# Shaping a Nanobody Against a PqqD Family Protein

The target is a small PqqD family protein from Clostridium. The site is a largely helical surface of tyrosines and charged residues, bordered by loops that include the start of the chain.

Target sequence: MNEVNVFYITGKKNLIFRKEGECFISFDPLALEFVKINLIGSEILYLISKKYEFSDILQYFVDKYNVDKKTIYGDLVEFLKRYTCLGIIYELLVYLKFPIGVLTDDVQFQK

The binder is a nanobody of 113 residues, which starts as: DVQLQASGGGSVQAGGSLRLSCVASQNISDFLLMGWYRQVPGSQRERVALIEGDRTYYAGSVEGRFTISRDNAKNSIYLQMNNLKPEDSAVYYCRALVGKFYWGQGTQVTVSS

Co-folded model of the target and the binder:
């Protein structure tokens, strides 16, 4: 992803991610505001945009950053729980075999 | 489906060099990540080197001695292994991420004292 300047995720609404310096900027269509997404969060979302399944995304970070799988798992889950557009991409995450129960245990989502 | 064919293994004395090659059945310009892993019998496969676009990543034990490279025109990646040590002896595997992870067949590297 190091040469990616823009990518898209199609969910309940279309999300656009544009590179601005060392991070990505996206418009949150529910809050009607732009949000800044750090490098790691942008890599997670980019791999989701390319339709990689959760287990492959997990392994990508394990390999790239040489960090144990349990640590990466926690970081991915924490990012996604905080991601304000999680509900917009919810059905895509189900399809890509994300741990939906863990991501939504403190949050109500409509299918 | 993606096929990966690794070659270039062999036997060499410590201090020697080998160059491994991995040829993909598809155009690798679209591959997100490619790399080399190795396995000693009884152990898990371990990361040796990765390439993502122009960026390279190495295991600490091989940094400075091994160089990963890519040639998109030949749909290939390479691992140049210099100053080989007996502990580098292993089966070396090529791996690629494009849609999902794919493994190649291994090629044996044996480094004698």
């Amino acid at each position: 992803m190091n040469e990616v300047n823009v990518f898209y995720i199609t969910g309940k609404k279309n999300l656009i991610f544009r590179k601005e310096g060392e991070c990505f900027i996206s418009f949150d269509p529910l809050a009607l505001e732009f949000v800044k997404i750090n490098l790691i969060g942008s890599e997670i979302l980019y791999l989701i945009s390319k339709k990689y399944e959760f287990s492959d995304i997990l392994q990508y970070f394990v390999d790239k950053y040489n960090v144990d799988k349990k640590t990466i798992y926690g970081d991915l889950v924490e990012f996604l729980k905080r991601y304000t557009c999680l509900g917009i991409i919810y059905e895509l995450l189900v399809y890509l075999k994300f741990p939906i129960g863990v991501l939504t245990d403190d949050v109500q989502f409509q299918k | 489906d993606v096929q990966l064919q690794a070659s270039g293994g062999g036997s060499v004395q410590a201090g020697g060099s080998l160059r491994l090659s991995c040829v993909a059945s598809q155009n690798i310009s679209d591959f997100l990540l490619m790399g080399w892993y190795r396995q000693v019998p009884g152990s898990q496969r371990e990361r040796v080197a990765l390439i993502e676009g122009d960026r390279t990543y190495y295991a600490g034990s091989v940094e400075g001695r091994f160089t990963i490279s890519r040639d998109n025109a030949k749909n290939s990646i390479y691992l140049q292994m210099n100053n080989l040590k007996p502990e580098d002896s292993a089966v070396y595997y090529c791996r690629a991420l494009v849609g999902k992870f794919y493994w190649g067949q291994g090629t044996q590297v044996t480094v004698s004292s």

Numbering runs sequentially along each chain and follows no antibody scheme. All structures and binding outcomes here are computed, and none has been checked by experiment.

In the starting model, the binder's three variable loops, CDR1, CDR2 and CDR3, converge on target Tyr60, while its framework helps hold target Asp63. Each mutant is made from, and compared with, the best design so far, called the reference.

## The loops around target Tyr52 and Tyr60

Q: Binder Gly99, in CDR3, hydrogen-bonds through its backbone to target Tyr52. True or false: G99P changes binding very little.

A: False; predicted binding deteriorates sharply, and the model finds no reliable placement for the binder. Proline restricts the backbone and lacks an amide hydrogen, so it may disrupt the loop geometry behind that bond. Glycine stays.

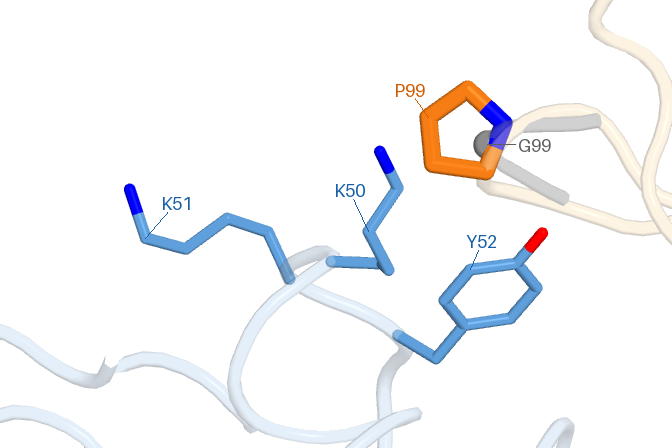
G99P beside target Lys50, Lys51 and Tyr52, with the old side chain in gray, the new one in orange and target residues in blue. Here and below, any dashes link polar atoms that lie close in one sampled model; the text goes by what most predictions agree on, which may be fewer bonds.

Q: Binder Leu32, in CDR1, rests against target Leu47, Tyr52 and Tyr60. Can you tell whether L32Y improves or worsens binding?

A: It worsens predicted binding, and leucine stays. The complex is too uncertain to read new contacts from, but a long, rigid aromatic side chain may be too bulky here.

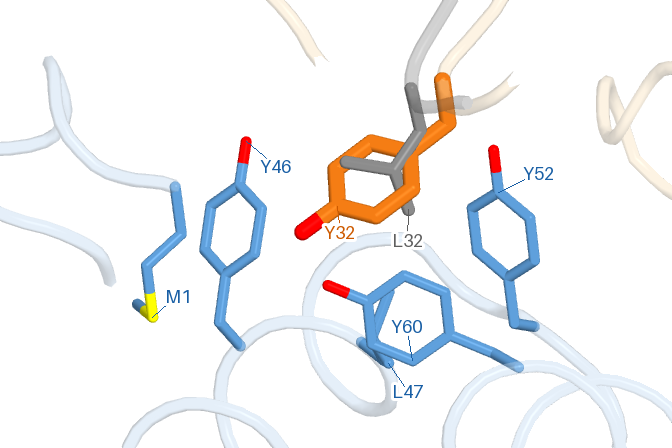
L32Y with target Tyr46, Leu47, Tyr52 and Tyr60.

Q: Binder Glu52, in CDR2, forms a salt bridge with target Lys64 and hydrogen-bonds to the target's Met1 backbone and to Tyr60, which it also lies against. Suppose E52L is introduced. What happens to binding?

A: It is predicted to weaken greatly, with no convincing bound arrangement. Leucine can supply neither the charge nor the hydrogen bonds, which probably leaves those polar partners unsatisfied. Glutamate is retained.

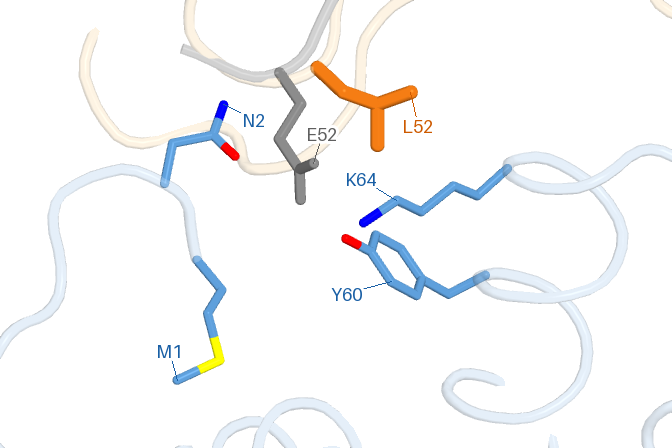
E52L with target Met1, Asn2, Tyr60 and Lys64.

Q: Binder Leu97, in CDR3, nestles against target Tyr52 and Tyr60. Does the L97F mutant hold on as well as the reference?

A: No, it is expected to hold on far less well and is dropped. No dependable complex emerges. Both side chains are hydrophobic, so the likely problem is fitting a broad, flat ring against the two tyrosines.

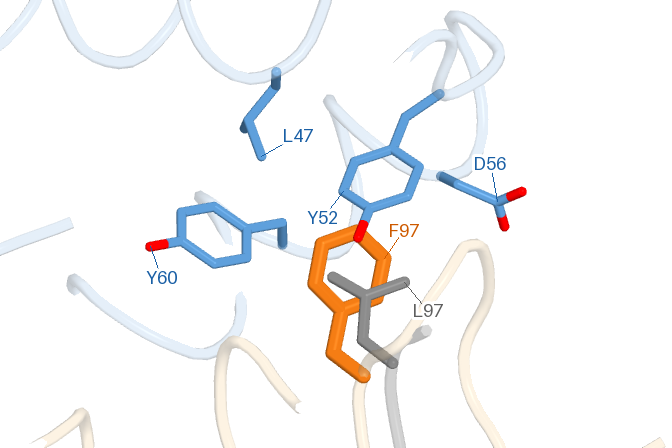
L97F with target Leu47, Tyr52, Asp56 and Tyr60.

Q: Binder Lys100, in CDR3, only grazes target Tyr52 and Asp56. True or false: K100P makes little difference.

A: False; computed binding falls steeply, and the binder's placement becomes uncertain. Such light contacts hardly explain the loss. Proline may distort the loop between binder Gly99 and Phe101, both of which engage the target. Lysine remains.

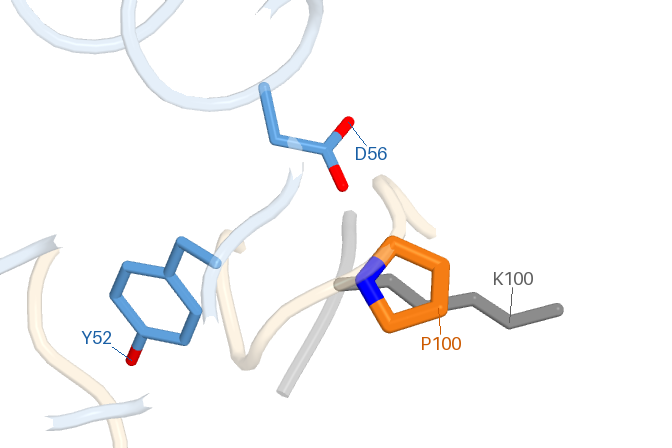
K100P with target Tyr52 and Asp56.

Q: Return to binder Leu32, against target Leu47, Tyr52 and Tyr60. Does L32A improve or worsen binding?

A: It worsens predicted binding greatly, leaving no trustworthy model of the complex, and is set aside. Alanine's methyl group is probably too short to reach these neighbors. Together with L32Y, this suggests a preference for intermediate size.

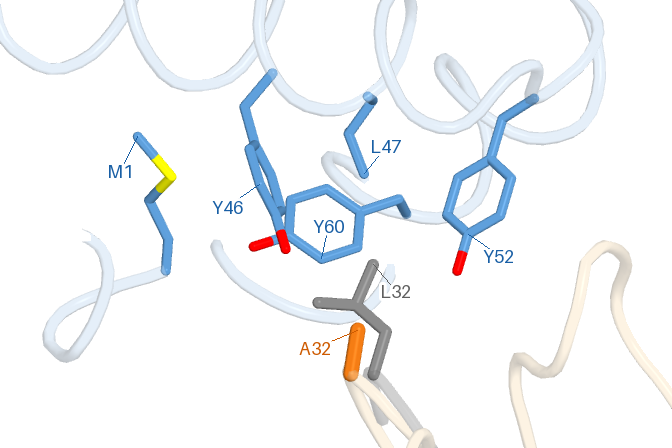
L32A with target Tyr46, Leu47, Tyr52 and Tyr60.

## CDR2 and the target's N-terminus

Q: Binder Arg55 leans on target Asn2. Suppose R55Y is introduced. What becomes of binding?

A: Little change is predicted. Tyrosine leans on the same asparagine, suggesting that this contact does not depend on a positive charge. The reference keeps arginine.

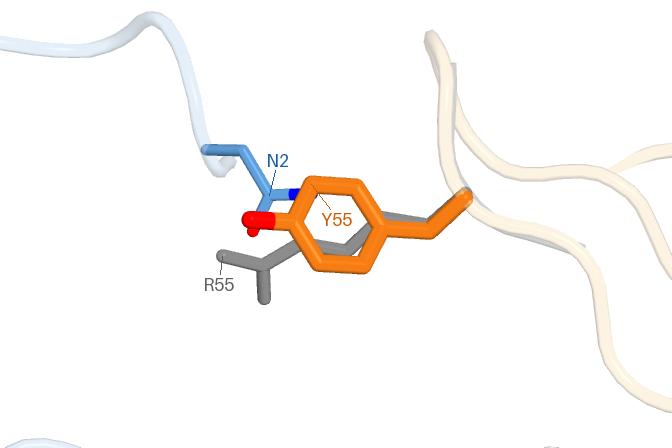
R55Y with target Asn2.

Q: Binder Gly53 makes only glancing contact with target Asn2. Does the G53K mutant still hold the target as well?

A: No, its predicted hold is much weaker, with no clear way of docking, so glycine stays. Contacts do not account for this. Glycine permits unusual backbone angles, which may help position the neighboring binder Glu52.

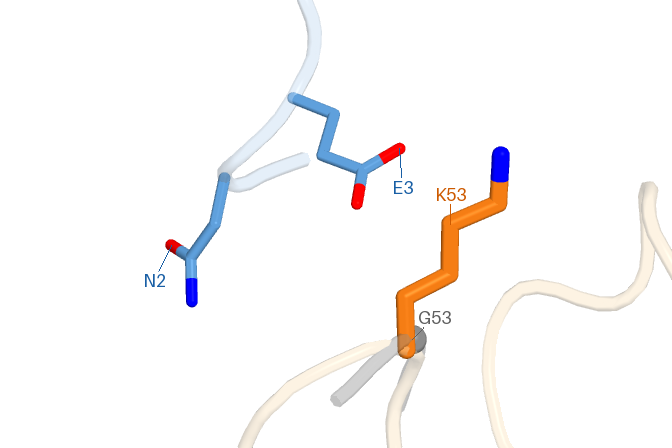
G53K with target Asn2 and Glu3.

## Around the target helix bearing Asp56 and Tyr60

Q: Consider binder Gly99 again, with its backbone hydrogen bond to target Tyr52. True or false: G99W leaves binding nearly unchanged.

A: False; modeled binding deteriorates severely, and no credible complex is found. With proline and tryptophan both costly, the loop may need glycine's small size or backbone freedom. The reference stands.

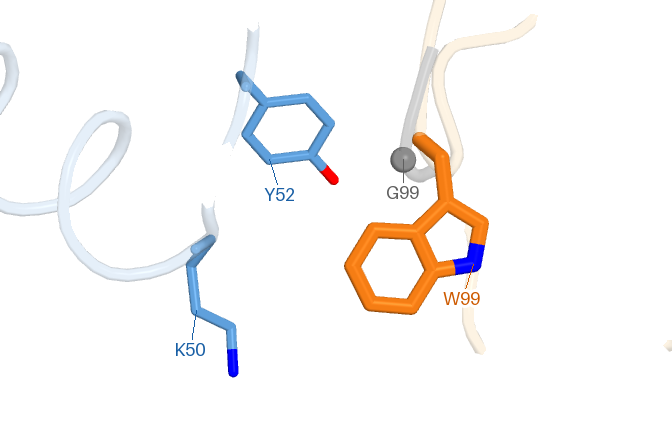
G99W with target Lys50 and Tyr52.

Q: Binder Phe101, in CDR3, lies across target Asp56, Gln59 and Tyr60. Can you tell whether F101W helps or hurts?

A: It improves predicted binding, and this mutant becomes the reference. Tryptophan keeps all three neighbors and adds a hydrogen bond to the backbone of target Asp56. Its indole offers a broader surface and an NH donor that phenylalanine lacks, and either could contribute.

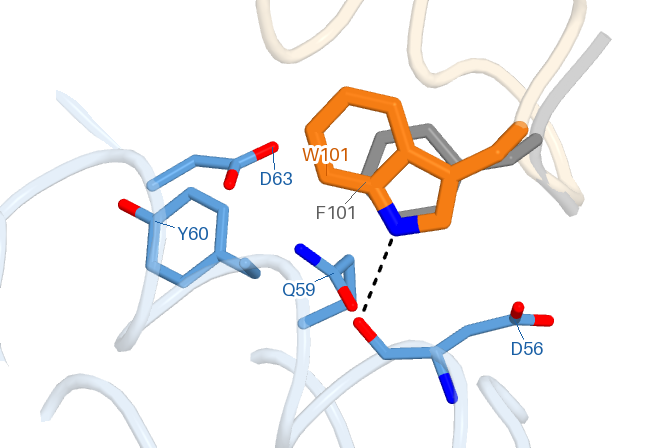
F101W with target Asp56, Gln59, Tyr60 and Asp63.

Q: In this reference, binder Gly53 in CDR2 has no consistent contact with the target. Suppose G53Y is introduced. What happens?

A: Binding is expected to weaken, so glycine is retained. Tyrosine reaches target Glu3, but binder Glu52 loses its packing against target Tyr60. As with lysine, a side chain here may disturb the loop, at a cost the added contact does not repay.

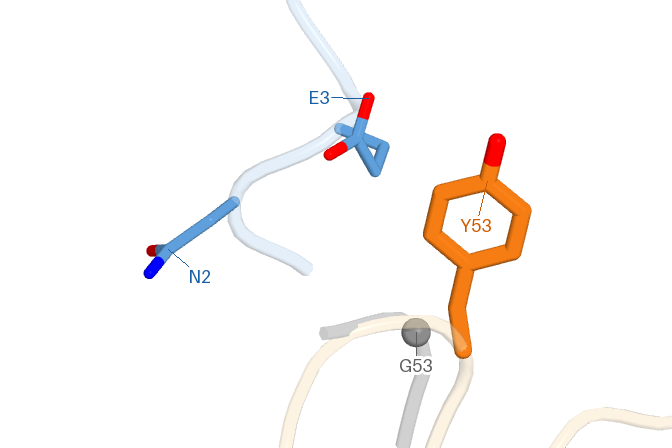
G53Y with target Asn2 and Glu3.

Q: Binder Trp101 covers target Asp56, Gln59 and Tyr60 and hydrogen-bonds to the Asp56 backbone. Does the W101L mutant hold on equally well?

A: No, it holds on far less well in the prediction, and its position is unresolved. Leucine has neither the aromatic face nor the side-chain donor, so hydrophobicity alone appears insufficient. Tryptophan carries forward.

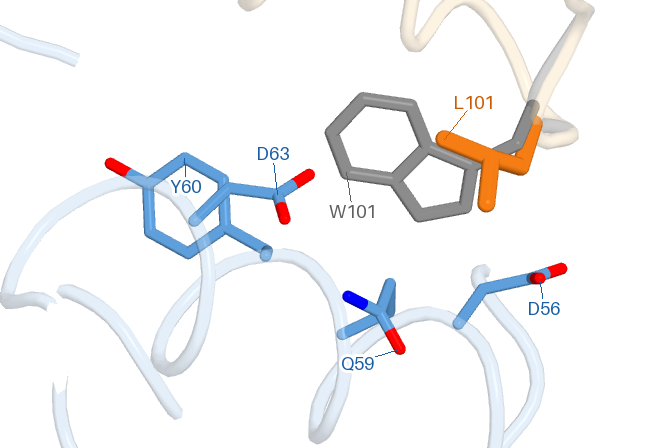
W101L with target Asp56, Gln59, Tyr60 and Asp63.

## CDR1 and CDR3 at the target's tyrosines

Q: Binder Leu97 still sits against target Tyr52 and Tyr60. True or false: L97M changes binding very little.

A: False; predicted binding deteriorates, and leucine stays. Methionine keeps both tyrosines and reaches target Asp56, while binder Glu52 loses its packing with target Tyr60. The longer, more flexible chain may fit less snugly than branched leucine.

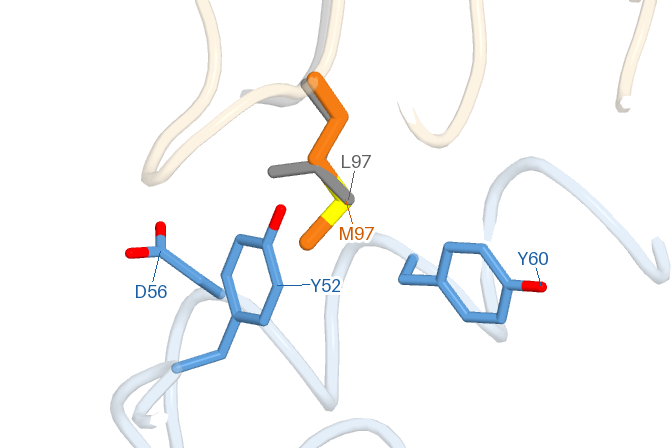
L97M with target Tyr52, Asp56 and Tyr60.

Q: Binder Leu33, in CDR1, presses against target Tyr60. Would you say L33A improves or worsens binding?

A: It worsens computed binding and is not kept. Alanine makes no lasting target contact, and binder Arg47, in the framework, loses a contact it has with target Asn66 in the reference. Leucine's reach probably helps cover the tyrosine ring and seat the binder.

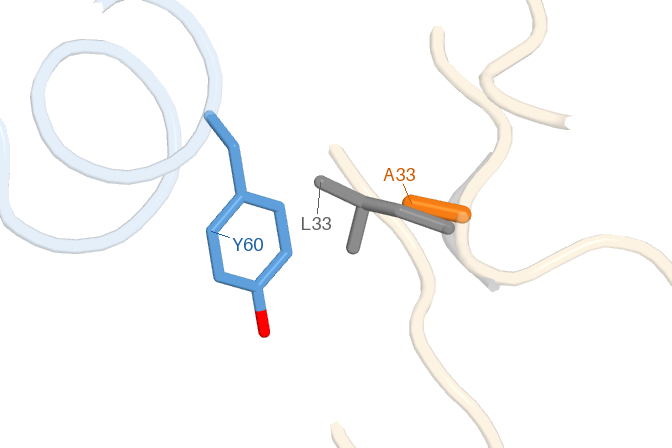
L33A with target Tyr60.

Q: Binder Leu32 now touches target Tyr52 and Tyr60. Suppose L32E is introduced. How does binding respond?

A: It is predicted to improve, and this mutant becomes the reference. Glutamate lies against target Tyr46 and Tyr52 and hydrogen-bonds to Tyr46, although neither it nor binder Glu52 now packs against target Tyr60. A medium-length chain with a polar tip plausibly suits this spot, its carbons meeting the rings while its carboxylate accepts the bond.

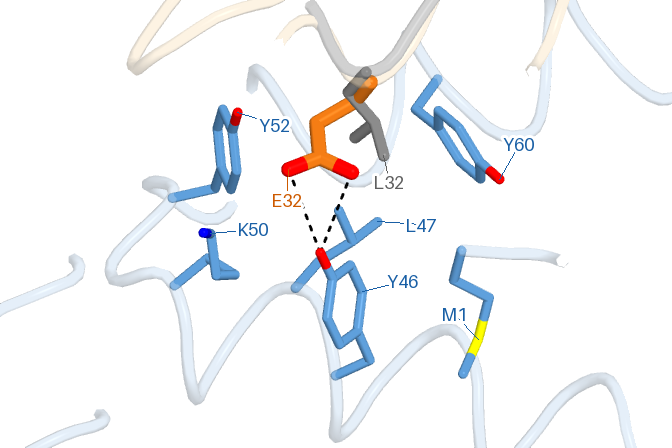
L32E with target Tyr46, Leu47, Lys50, Tyr52 and Tyr60.

Q: Binder Leu97 keeps its place against target Tyr52 and Tyr60. Does the L97I mutant hold on as well as the reference?

A: No, its modeled hold is weaker, and leucine remains. Isoleucine touches both tyrosines and target Asp56. Binder Glu32 also gains a hydrogen bond to target Tyr52, and binder Trp101 reaches target Asp63. These additions do not explain the decline; branching closer to the backbone may simply fit less well.

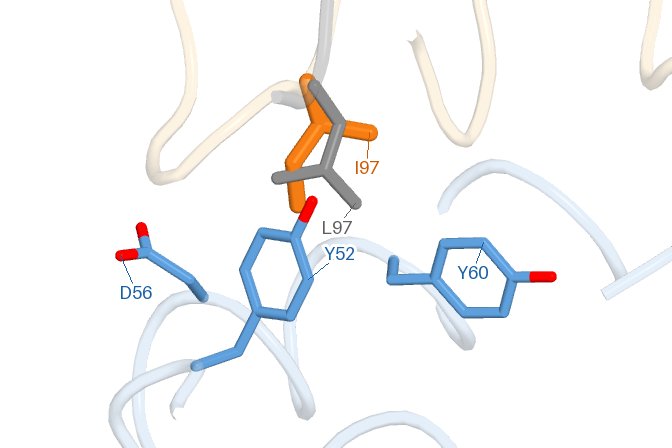
L97I with target Tyr52, Asp56 and Tyr60.

Q: Binder Val98, in CDR3, just brushes target Tyr52. True or false: V98I changes binding very little.

A: True, by prediction. Isoleucine makes equally slight contact, so its extra carbon probably adds little to the interface. The reference keeps valine.

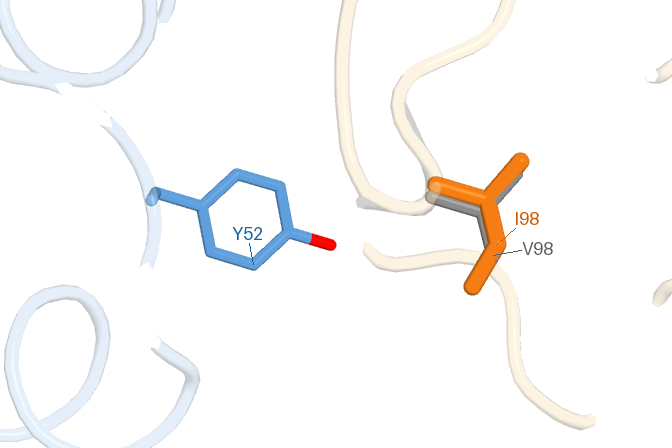
V98I with target Tyr52.

Q: Binder Glu32 rests on target Tyr46 and Tyr52 and hydrogen-bonds to the former. Can you tell whether E32I improves or worsens binding?

A: Neither; the prediction looks neutral, and glutamate stays. Isoleucine meets target Leu47, Tyr52 and Tyr60, and binder Glu52 regains its packing against Tyr60. Hydrophobic contact seems to make up for the lost hydrogen bond, so a negative charge does not appear essential here.

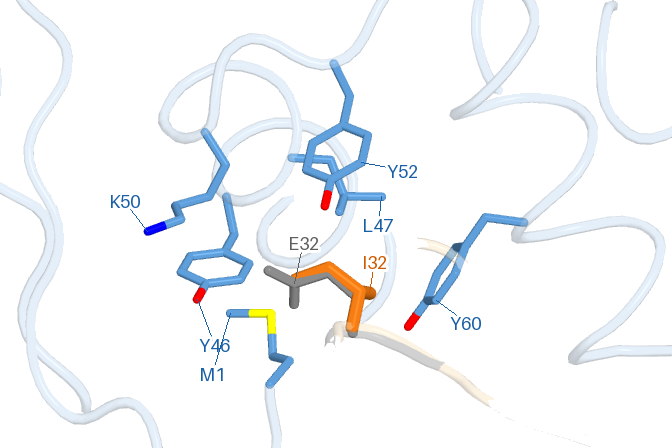
E32I with target Tyr46, Leu47, Lys50, Tyr52 and Tyr60.

## The interface as a whole

The best design carries L32E+F101W. Its predicted binding is far better than that of the starting design, though confidence in the modeled interface is only moderate.

Final sequence: DVQLQASGGGSVQAGGSLRLSCVASQNISDFELMGWYRQVPGSQRERVALIEGDRTYYAGSVEGRFTISRDNAKNSIYLQMNNLKPEDSAVYYCRALVGKWYWGQGTQVTVSS

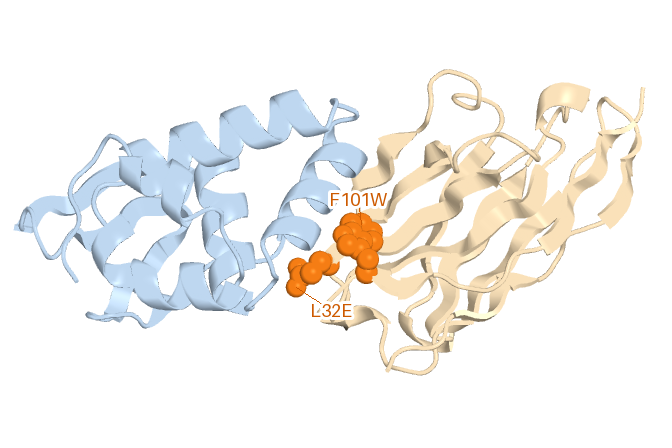
The whole final complex, with the target in pale blue, the binder in pale orange and the L32E+F101W side chains as orange spheres.

The predictions favor a binder that fits closely around target Tyr52 and Tyr60. Binder position 97 prefers leucine to each alternative tried, and position 33 prefers leucine to alanine. Position 101 does best with tryptophan, a broad aromatic that also donates a hydrogen bond to the target helix. Position 32 favors intermediate size, with glutamate and isoleucine performing comparably through different contacts.

On the polar side, the models favor keeping binder Glu52 for its bonds to target Met1, Tyr60 and Lys64. Binder Tyr37, Arg47, Leu50 and Arg95 surround target Asp63 with hydrogen bonds, packing and a salt bridge, though no mutant tests them. Binder positions 55 and 98 each tolerate the one substitution tried.

The predictions argue against proline at binder positions 99 and 100, large side chains in place of Gly53 or Gly99, and very small or bulky ones at position 32. Added contacts alone are a poor guide: the favored designs appear to preserve loop shape and match each side chain to its space.